# Reading an antibody interface with a DUF971 protein

The target, a DUF971 domain-containing protein from a Dadabacteria bacterium, possibly one domain of it: MSVDIIKFELLNKNVLSILWSDSHLSYILTKDLRNSCPCATCRTAKKGFKKSLPILPSESYNIINSERVGKYALQFKWEDGHRTGIFSYVLLKKLCTCIECQN

The starting antibody Fv: VH: QVQLQESGGGLVQPRGSLKLSCAASGFLFSVILANWVRQAPGKGLEWVARIIKYQDVVATYYADSVRDRFTISRDDSQSMLYLQMNNLKTEDTGIYYCVRIRNTGSPDYWGQGTTLTVSS VL: DIQLTQSPSSLAVSAGEKVTMNCKSSQNLRSDLDGSDYLAWYRQKPGQSPKLLIYWNTYRASGVPDRFTGSGSGTDFTLTISSVQAEDLAVYYCKQSSSDDTFGGGTKLEIK

A model of the two together, with the target as the first chain:
Amino acid sequence: MSVDIIKFELLNKNVLSILWSDSHLSYILTKDLRNSCPCATCRTAKKGFKKSLPILPSESYNIINSERVGKYALQFKWEDGHRTGIFSYVLLKKLCTCIECQN
Amino acid sequence: QVQLQESGGGLVQPRGSLKLSCAASGFLFSVILANWVRQAPGKGLEWVARIIKYQDVVATYYADSVRDRFTISRDDSQSMLYLQMNNLKTEDTGIYYCVRIRNTGSPDYWGQGTTLTVSS
Amino acid sequence: DIQLTQSPSSLAVSAGEKVTMNCKSSQNLRSDLDGSDYLAWYRQKPGQSPKLLIYWNTYRASGVPDRFTGSGSGTDFTLTISSVQAEDLAVYYCKQSSSDDTFGGGTKLEIK
Repeated sequence: MSVDIIKFELLNKNVLSILWSDSHLSYILTKDLRNSCPCATCRTAKKGFKKSLPILPSESYNIINSERVGKYALQFKWEDGHRTGIFSYVLLKKLCTCIECQN
Repeated sequence: QVQLQESGGGLVQPRGSLKLSCAASGFLFSVILANWVRQAPGKGLEWVARIIKYQDVVATYYADSVRDRFTISRDDSQSMLYLQMNNLKTEDTGIYYCVRIRNTGSPDYWGQGTTLTVSS
Repeated sequence: DIQLTQSPSSLAVSAGEKVTMNCKSSQNLRSDLDGSDYLAWYRQKPGQSPKLLIYWNTYRASGVPDRFTGSGSGTDFTLTISSVQAEDLAVYYCKQSSSDDTFGGGTKLEIK
């Protein structure tokens, strides 16, 4: 059973919403999205740092563009130029912490 | 079923103040956007204010016609939306609707409206 | 500030006729993120609260008959009612939500 993204939008610069094909609506803080970037550079940086990442500049949390990757992921371009993370639909669903999204 | 009910309208003199309330009932999970929309007698719809709240993000937005005079707020523990209106003008007369939205393109929920009359 | 201009301001038609009304935006309403047009259409029957008909320009809200169609893109949008019925007597508003919400001035539809 596959779930697709119908629409996604920034409600303001800090909150991403995703409407899924099963009518579920996810909300994700853009800072949480960026801090969960799965790319190799971001994974290596997390392993090389203390338990928490340092606070990044504000432009590292501003999404300026996106594209669909196949039918299974999104890729975001951030204002600081970072664009290498591929966010699977599974990861995106996990990032919403609203009561509806927690199992 | 989601239901919205506005209250607190009435007759107020110019430069007066009034606070509108909107009570929500039913299950309103994942609704993070709330608006006030007004309609002057015999006129069209005019958006007044919006509040977005999710986790530590809180943002408020106002139409130019009400900026610095009106304040939108919400109390999620009581499922309430508020509009504090100060320095009222006769142009503020109208029906005020509470509107709650899950996101900008999804179905919205409208109350029945409460009437404000600003008259000397 | 985004301004929406609706035309015509009013019209009267017979039941069964096709009706077209327009909404023009002072700015492009297309999302940079997913390409959606942030344009909605509402119907307000006399004495009632507004009801959403169309969102994201082309999506019908639940329970809205398929005689209602949204079209256009960017700055020029059209609501079409393919065969007007007596219950369609109302004022129709467009609304943008690309920036702070803005409503058009409305189009009043009368049925002869």

Antibody residues carry H: or L: for the heavy or light chain and are numbered sequentially along each; unprefixed residues are the target's. The site is mostly β-strand. The light chain meets Lys7 through Leu10, Leu19 and Ser66, while the heavy chain covers Glu9, Leu11, Val15, Leu25, Tyr27, Leu29 and their surroundings.

All structures and binding outcomes here are computer predictions, not measurements. Each mutant is made from, and compared with, the parent sequence, the best design so far.

## Around CDR-H2

Problem: H:Ile52 grazes Leu11 and Asn12, H:Tyr54 lies against Val15, Tyr27 and Leu29 and hydrogen-bonds to the Tyr27 backbone, and H:Pro107 makes no lasting contact. What does H:Ile52Leu/H:Tyr54Val/H:Pro107Phe do?

Solution: Predicted affinity falls sharply, and the model cannot place the antibody reliably. Lost aromatic packing or a reshaped CDR-H3 could be responsible, but the mutations cannot be separated.

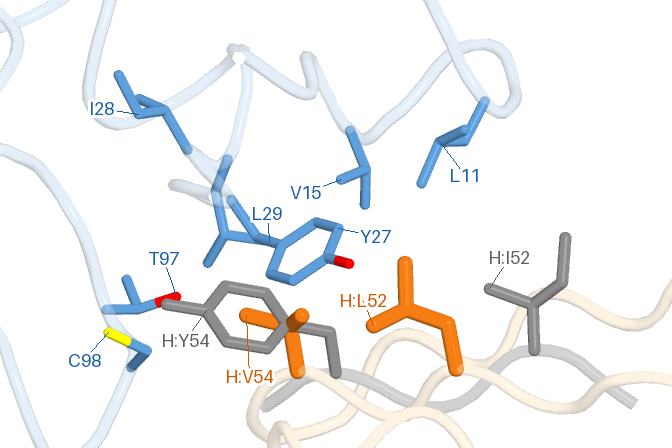
H:Tyr54Val and H:Ile52Leu near Leu11, Val15, Tyr27 and Leu29, with old side chains gray, new ones orange and target residues blue. Dashes in these pictures mark polar contacts in a single prediction; the text goes by what most predictions agree on, which may be fewer bonds.

Problem: H:Ser30 brushes Leu25, Tyr27, Cys98 and Glu100, H:Val57 rests on Asn14, Val15 and Leu29, and H:Ala59 just reaches Asn12. How does H:Ser30Leu/H:Val57Ile/H:Ala59Ser fare?

Solution: Predicted affinity holds about level, and the parent sequence stays. H:Ser59 hydrogen-bonds to Asn12, but H:Ile57 keeps only Asn14, and H:Leu30 remains peripheral. Gain and loss may cancel.

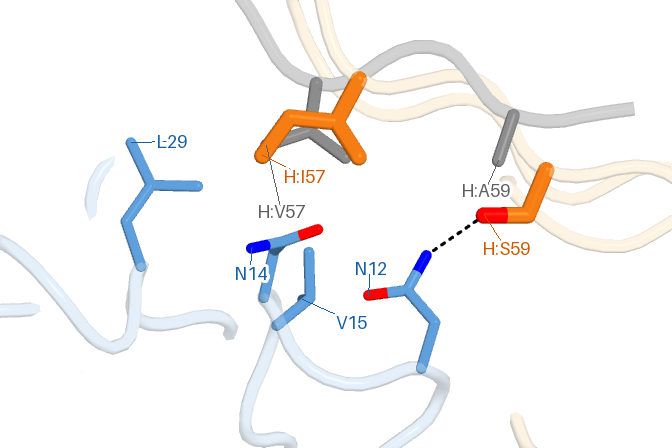
H:Val57Ile and H:Ala59Ser with Asn12, Asn14, Val15 and Leu29.

## CDR-H1, CDR-L1 and the strand through Glu9

Problem: H:Ile32 leans on Tyr27, L:Ser31 has no regular partner, and L:Asp32 skims Asn65. What follows from H:Ile32Pro/L:Ser31Asn/L:Asp32Arg?

Solution: The modelled interaction gets stronger, and this mutant becomes the parent sequence. H:Pro32 touches Leu11 as well as Tyr27. L:Asn31 hydrogen-bonds to the backbone of Phe8, and L:Arg32 to that of Ile63 and Ile64. A compact nonpolar ring and longer polar side chains plausibly suit these surfaces, though the credit belongs to the set.

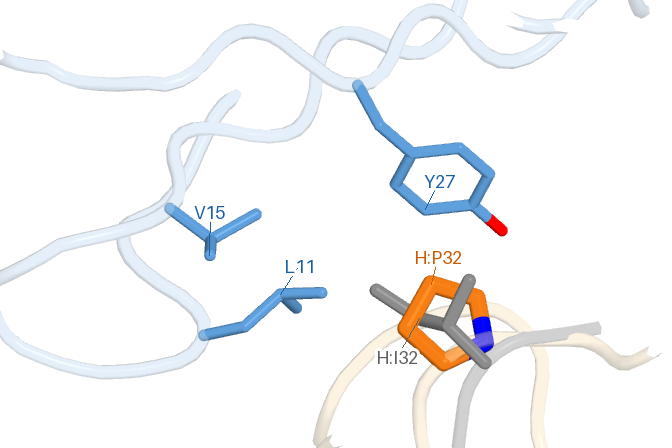
H:Ile32Pro with Leu11, Val15 and Tyr27.

Problem: H:Thr104, in CDR-H3, hydrogen-bonds to Glu9 through its own backbone. Does H:Thr104Ala matter?

Solution: It is expected to hurt and is dropped. Alanine keeps the backbone bond, so the contacts do not explain the loss; a side chain this small may support the loop less well.

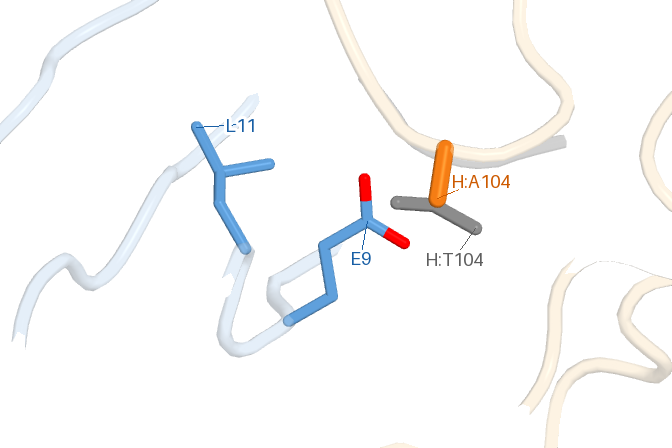
H:Thr104Ala beside Glu9 and Leu11.

Problem: L:Asp34 sits against Phe8 and hydrogen-bonds to its backbone. What happens with L:Asp34Val?

Solution: Predicted affinity falls. Valine, whose side chain cannot hydrogen-bond, touches Glu9 instead. L:Asn31 also loses its bond to Phe8, and L:Leu33 trades packing at Glu9 for Ser66. The aspartate probably helps align the whole loop along the strand.

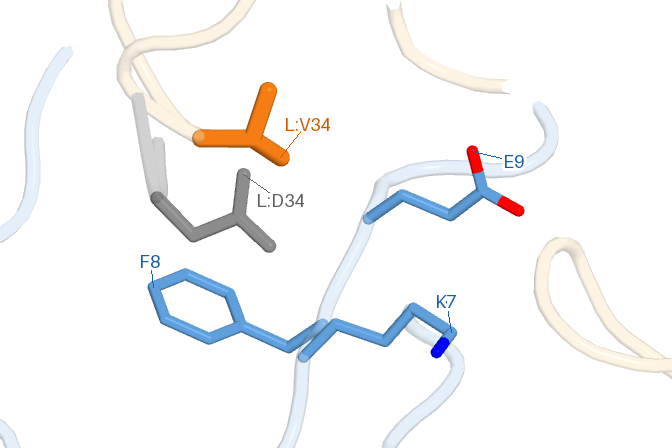
L:Asp34Val with Lys7, Phe8 and Glu9.

Problem: H:Leu33 makes only glancing contact with Leu11 in this parent sequence. What is the effect of H:Leu33Phe?

Solution: The result is a large predicted loss, with no dependable binding mode. The rigid ring probably does not fit where leucine does: a light contact need not mean spare room.

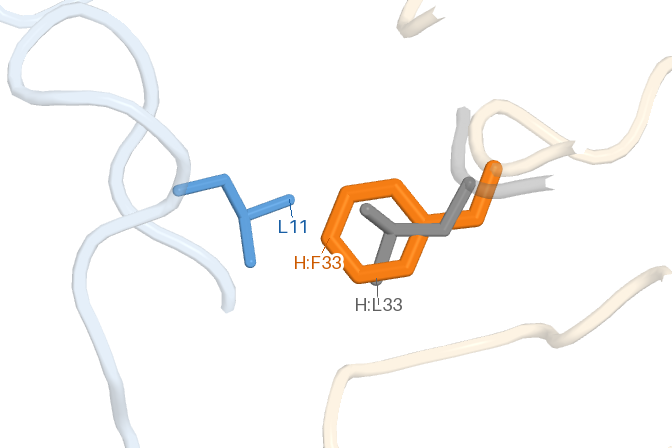
H:Leu33Phe next to Leu11.

Problem: H:Asn103 hydrogen-bonds to Glu9 and touches Leu25, L:Arg32 bonds to the Ile63 and Ile64 backbone, and L:Asp34 to that of Phe8. What comes of H:Asn103Leu/L:Arg32Ser/L:Asp34Arg?

Solution: The mutant is predicted to destabilize the complex severely, leaving its geometry uncertain. Leucine cannot replace the bond to Glu9, serine has little reach, and arginine brings positive charge near Lys7. Any of these might contribute.

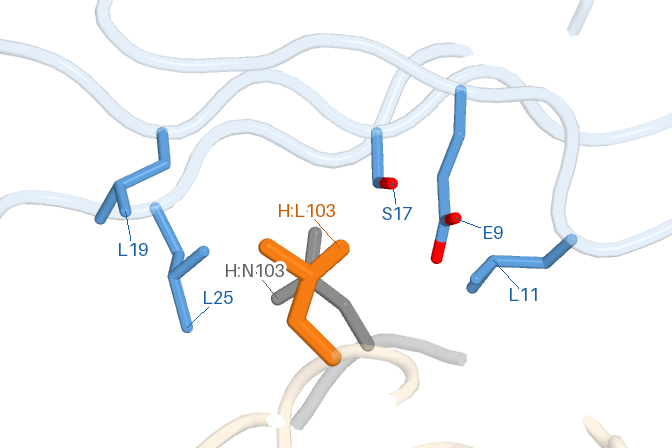
H:Asn103Leu among Glu9, Leu11, Leu19 and Leu25.

## The heavy chain around Leu11 and Val15

Problem: H:Thr104 still engages Glu9 through its backbone. What about H:Thr104Lys?

Solution: Predicted affinity rises, and the lysine is carried into a new parent sequence. The backbone bond persists, and the side chain now lies against Leu11. Its long hydrocarbon stem likely supplies packing that threonine and alanine cannot. The charge may also suit Glu9, although no salt bridge appears.

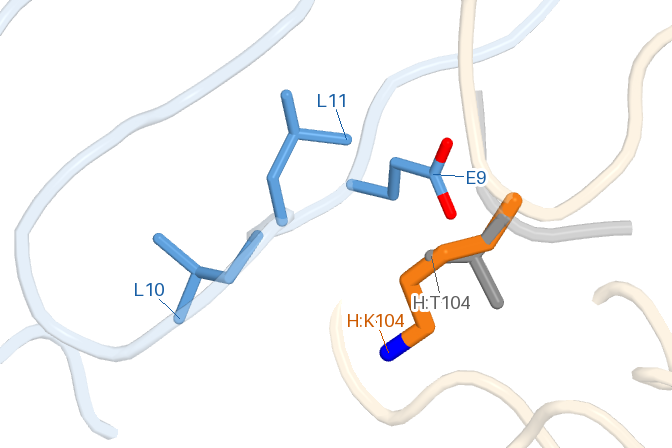
H:Thr104Lys with Glu9, Leu10 and Leu11.

Problem: H:Tyr54 covers Val15, Tyr27 and Leu29 and bonds to the Tyr27 backbone. What does H:Tyr54Val do alone?

Solution: The modelled interaction is essentially unchanged, so tyrosine stays. Valine retains only Val15, H:Pro32 loses Leu11, and H:Gln55 gives up Leu29 and merely touches Thr97, its former hydrogen-bond partner. The contacts do not explain this tolerance. It suggests that valine alone did not cause the first mutant's loss, though the parent sequence differed then.

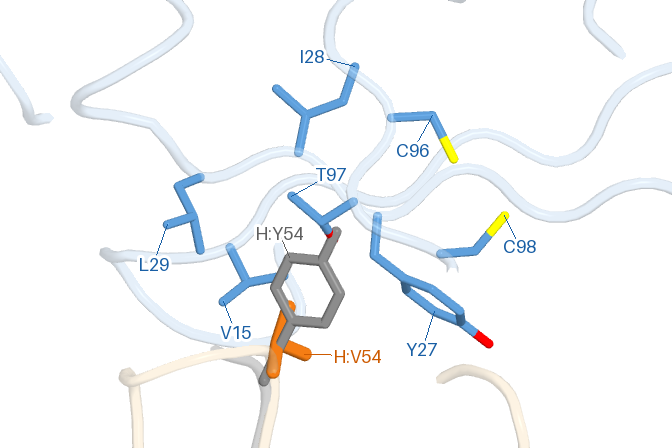
H:Tyr54Val with Val15, Tyr27, Leu29 and Thr97.

Problem: H:Ile52 now nestles against Leu11 and Asn12, H:Lys104 engages Glu9 and Leu11, and L:Tyr59 lies along Lys7. How does H:Ile52Leu/H:Lys104Gly/L:Tyr59Arg compare?

Solution: It brings a predicted loss. H:Leu52 preserves the isoleucine's contacts, but H:Gly104 disengages and L:Arg59 only grazes Ile6. H:Asn103 also loses packing on Glu9, and L:Arg32 its bond to Ile63. Glycine's flexibility and charge repulsion from Lys7 are both plausible causes.

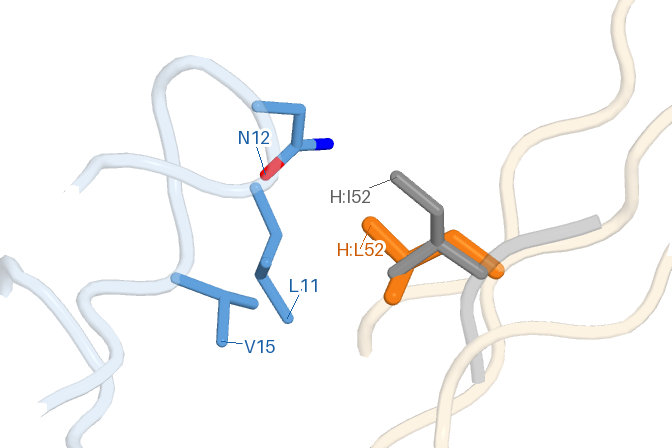
H:Ile52Leu with Leu11, Asn12 and Val15.

## The Lys7 and Phe8 side, with CDR-H2

Problem: H:Val57 contacts Asn14, Val15 and Leu29, and L:Ser36 touches Lys7. L:Leu33 lies over Phe8, Glu9, Leu10 and Asn65, its backbone bonded to Ser66. Where does H:Val57Ala/L:Leu33Met/L:Ser36Ala lead?

Solution: The modelled interaction gets much weaker. L:Met33 keeps most of the leucine's contacts, but both alanines hardly reach their partners. L:Arg32 loses its bonds to Ile63 and Ile64, and L:Tyr59 leaves Lys7. Together the mutations seem to loosen both chains' hold.

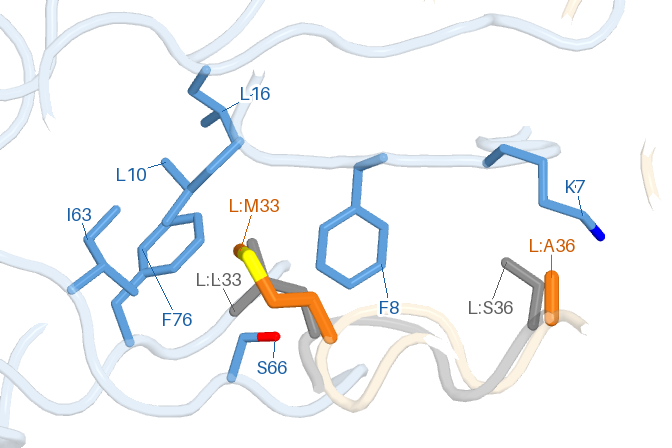
L:Leu33Met and L:Ser36Ala near Lys7, Phe8, Leu10 and Ser66.

Problem: H:Tyr54, L:Arg32 and L:Asp34 hydrogen-bond to the target's backbone, at Tyr27, at Ile63 and Ile64, and at Phe8, respectively. What does H:Tyr54Pro/L:Arg32Tyr/L:Asp34Trp yield?

Solution: Predicted affinity drops steeply, and no trustworthy arrangement emerges. Proline may distort CDR-H2, while the aromatics may crowd CDR-L1 and disrupt its bonds. Their separate effects are unknown.

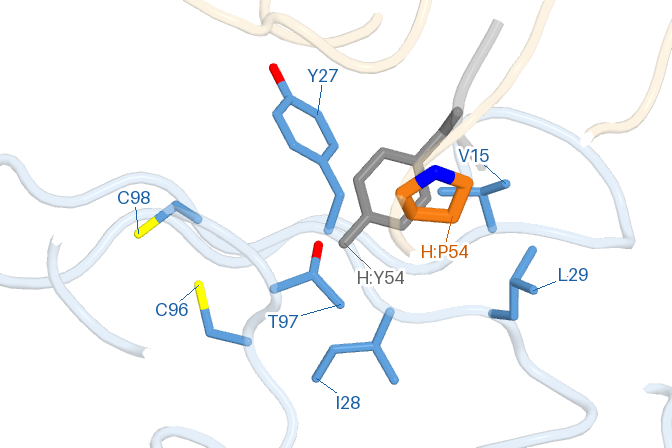
H:Tyr54Pro near Val15, Tyr27 and Leu29.

Problem: L:Ser36 and L:Trp56 flank Lys7, the tryptophan also reaching Leu19, while H:Tyr54 spans Val15, Tyr27 and Leu29. What should we expect of H:Tyr54Ile/L:Ser36Asp/L:Trp56Asp?

Solution: It is expected to hurt badly, and the model finds no convincing fit. Aspartates could in principle pair with Lys7, but they cannot replace tryptophan's broad nonpolar face and may repel nearby Glu9. Since valine is tolerated at H:54, the light-chain mutations are likelier suspects.

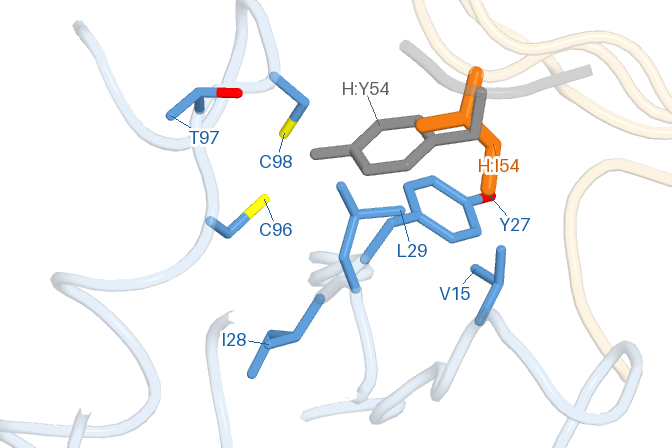
H:Tyr54Ile, overlaid on the parent sequence's pose, with Val15, Tyr27 and Leu29.

Problem: L:Tyr38 both touches and hydrogen-bonds to Glu9. How does L:Tyr38Asn turn out?

Solution: There is no clear predicted gain or loss, and tyrosine is kept. L:Asn38 hydrogen-bonds to Lys7 instead. L:Ser36 switches from packing against Lys7 to bonding with it, while L:Tyr59 loses contact there. The new polar contacts apparently offset those lost.

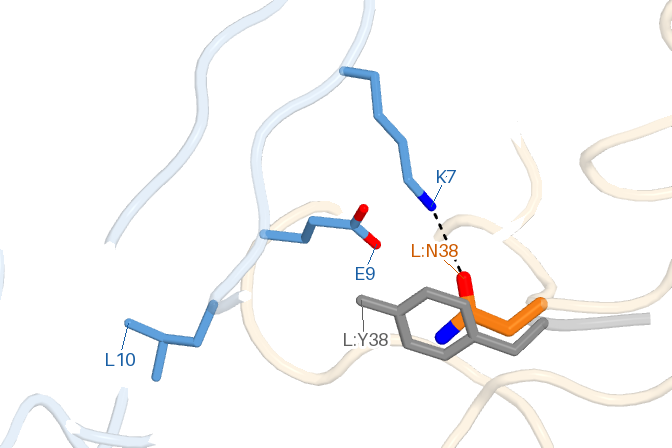
L:Tyr38Asn with Lys7, Glu9 and Leu10.

Problem: H:Val31 brushes Tyr27, H:Val57 meets Asn14, Val15 and Leu29, and L:Asp34 touches Lys7 and bonds to the Phe8 backbone. What results from H:Val31Phe/H:Val57Leu/L:Asp34Tyr?

Solution: A large predicted loss follows. L:Tyr34 makes extensive contact, hydrogen-bonding to Arg68 and the backbone of Ile6 and Lys7. Yet neither it nor L:Asn31 bonds to Phe8, and L:Arg32 loses Ile63. H:Leu57 and H:Tyr54 both lose Val15, and H:Phe31 finds no steady partner. The added bulk may shift the antibody, so that new contacts cost established ones.

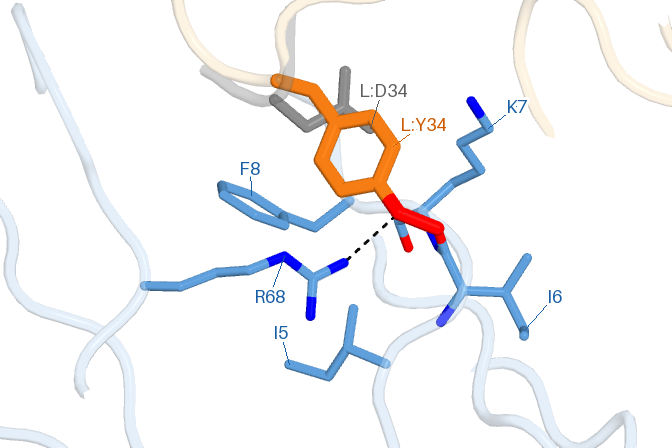
L:Asp34Tyr with Ile6, Lys7, Phe8 and Arg68.

## CDR-H1 beside Leu11 and Tyr27

Problem: H:Pro32 sits against Leu11 and Tyr27, H:Tyr54 against Val15, Tyr27 and Leu29, and L:Tyr38 bonds to Glu9. What does H:Pro32Phe/H:Tyr54Met/L:Tyr38Arg do?

Solution: It is predicted to destabilize the complex greatly, and the antibody's placement becomes unreliable. The other two positions have each tolerated a substitution, so crowding by H:Phe32 is a reasonable guess, though it is never tested alone.

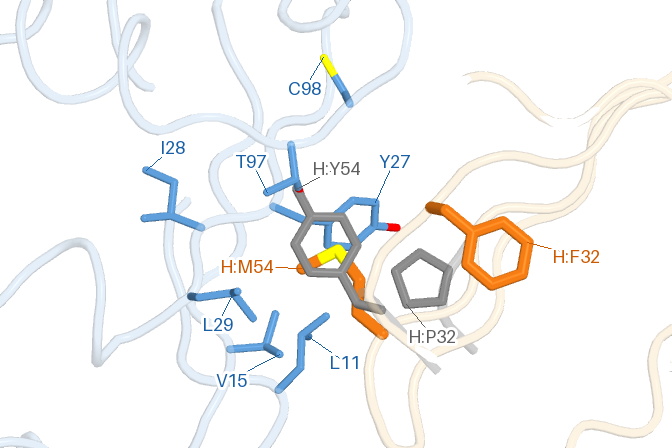
H:Tyr54Met and H:Pro32Phe with Leu11, Val15, Tyr27 and Leu29.

Problem: H:Val31 skims Tyr27, H:Pro32 contacts Tyr27 and Leu11, and H:Leu33 now rests on Leu11. How does H:Val31Pro/H:Pro32Lys/H:Leu33Glu fare?

Solution: Predicted affinity falls a long way, with no credible docked structure. Burying charges against this nonpolar patch is probably costly, and moving the proline may also bend the loop differently.

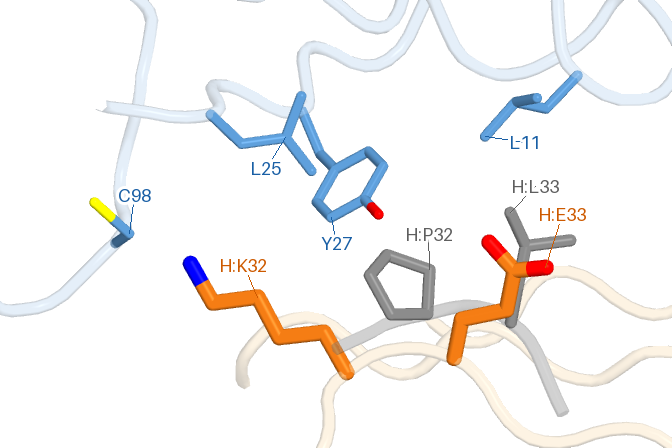
H:Pro32Lys and H:Leu33Glu near Leu11, Leu25 and Tyr27.

## What this target wants from a binder

The best design carries H:Ile32Pro/H:Thr104Lys/L:Ser31Asn/L:Asp32Arg. Its predicted affinity is far above that of the start, and its modelled interface is moderately confident.

Its sequence: VH: QVQLQESGGGLVQPRGSLKLSCAASGFLFSVPLANWVRQAPGKGLEWVARIIKYQDVVATYYADSVRDRFTISRDDSQSMLYLQMNNLKTEDTGIYYCVRIRNKGSPDYWGQGTTLTVSS VL: DIQLTQSPSSLAVSAGEKVTMNCKSSQNLRNRLDGSDYLAWYRQKPGQSPKLLIYWNTYRASGVPDRFTGSGSGTDFTLTISSVQAEDLAVYYCKQSSSDDTFGGGTKLEIK

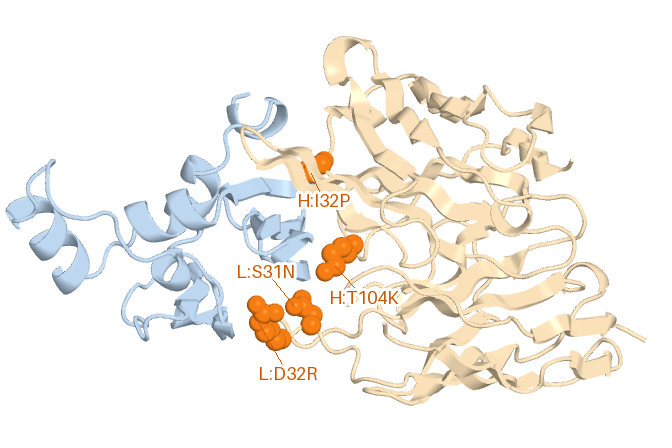
The final complex, with the target pale blue, the antibody pale orange and the side chains that differ from the start as orange spheres.

Around Leu11 and Tyr27, the predictions favor modestly sized nonpolar side chains: H:Pro32, H:Leu33 and H:Ile52. At H:104 they favor lysine, long enough to reach Leu11 while its backbone bonds to Glu9. H:Val57 covers Val15 and Leu29, and no replacement there keeps all its contacts.

Along the target's exposed backbone they favor polar partners: L:Asn31 and L:Asp34 for Phe8, and L:Arg32 for Ile63 and Ile64, with L:Leu33 lying across Phe8 to Leu10. The aromatic faces of L:Trp56 and L:Tyr59 appear to suit Lys7, though neither is tested alone. H:Tyr54 and L:Tyr38 are more forgiving than their contacts suggest, accepting valine and asparagine respectively.

The clearest things to avoid, each predicted to hurt on its own, are phenylalanine at H:33, alanine at H:104 and valine at L:34. Combined mutants also argue, less directly, against charges at H:32 and H:33 and against bulky residues that displace CDR-L1 from its backbone hydrogen bonds.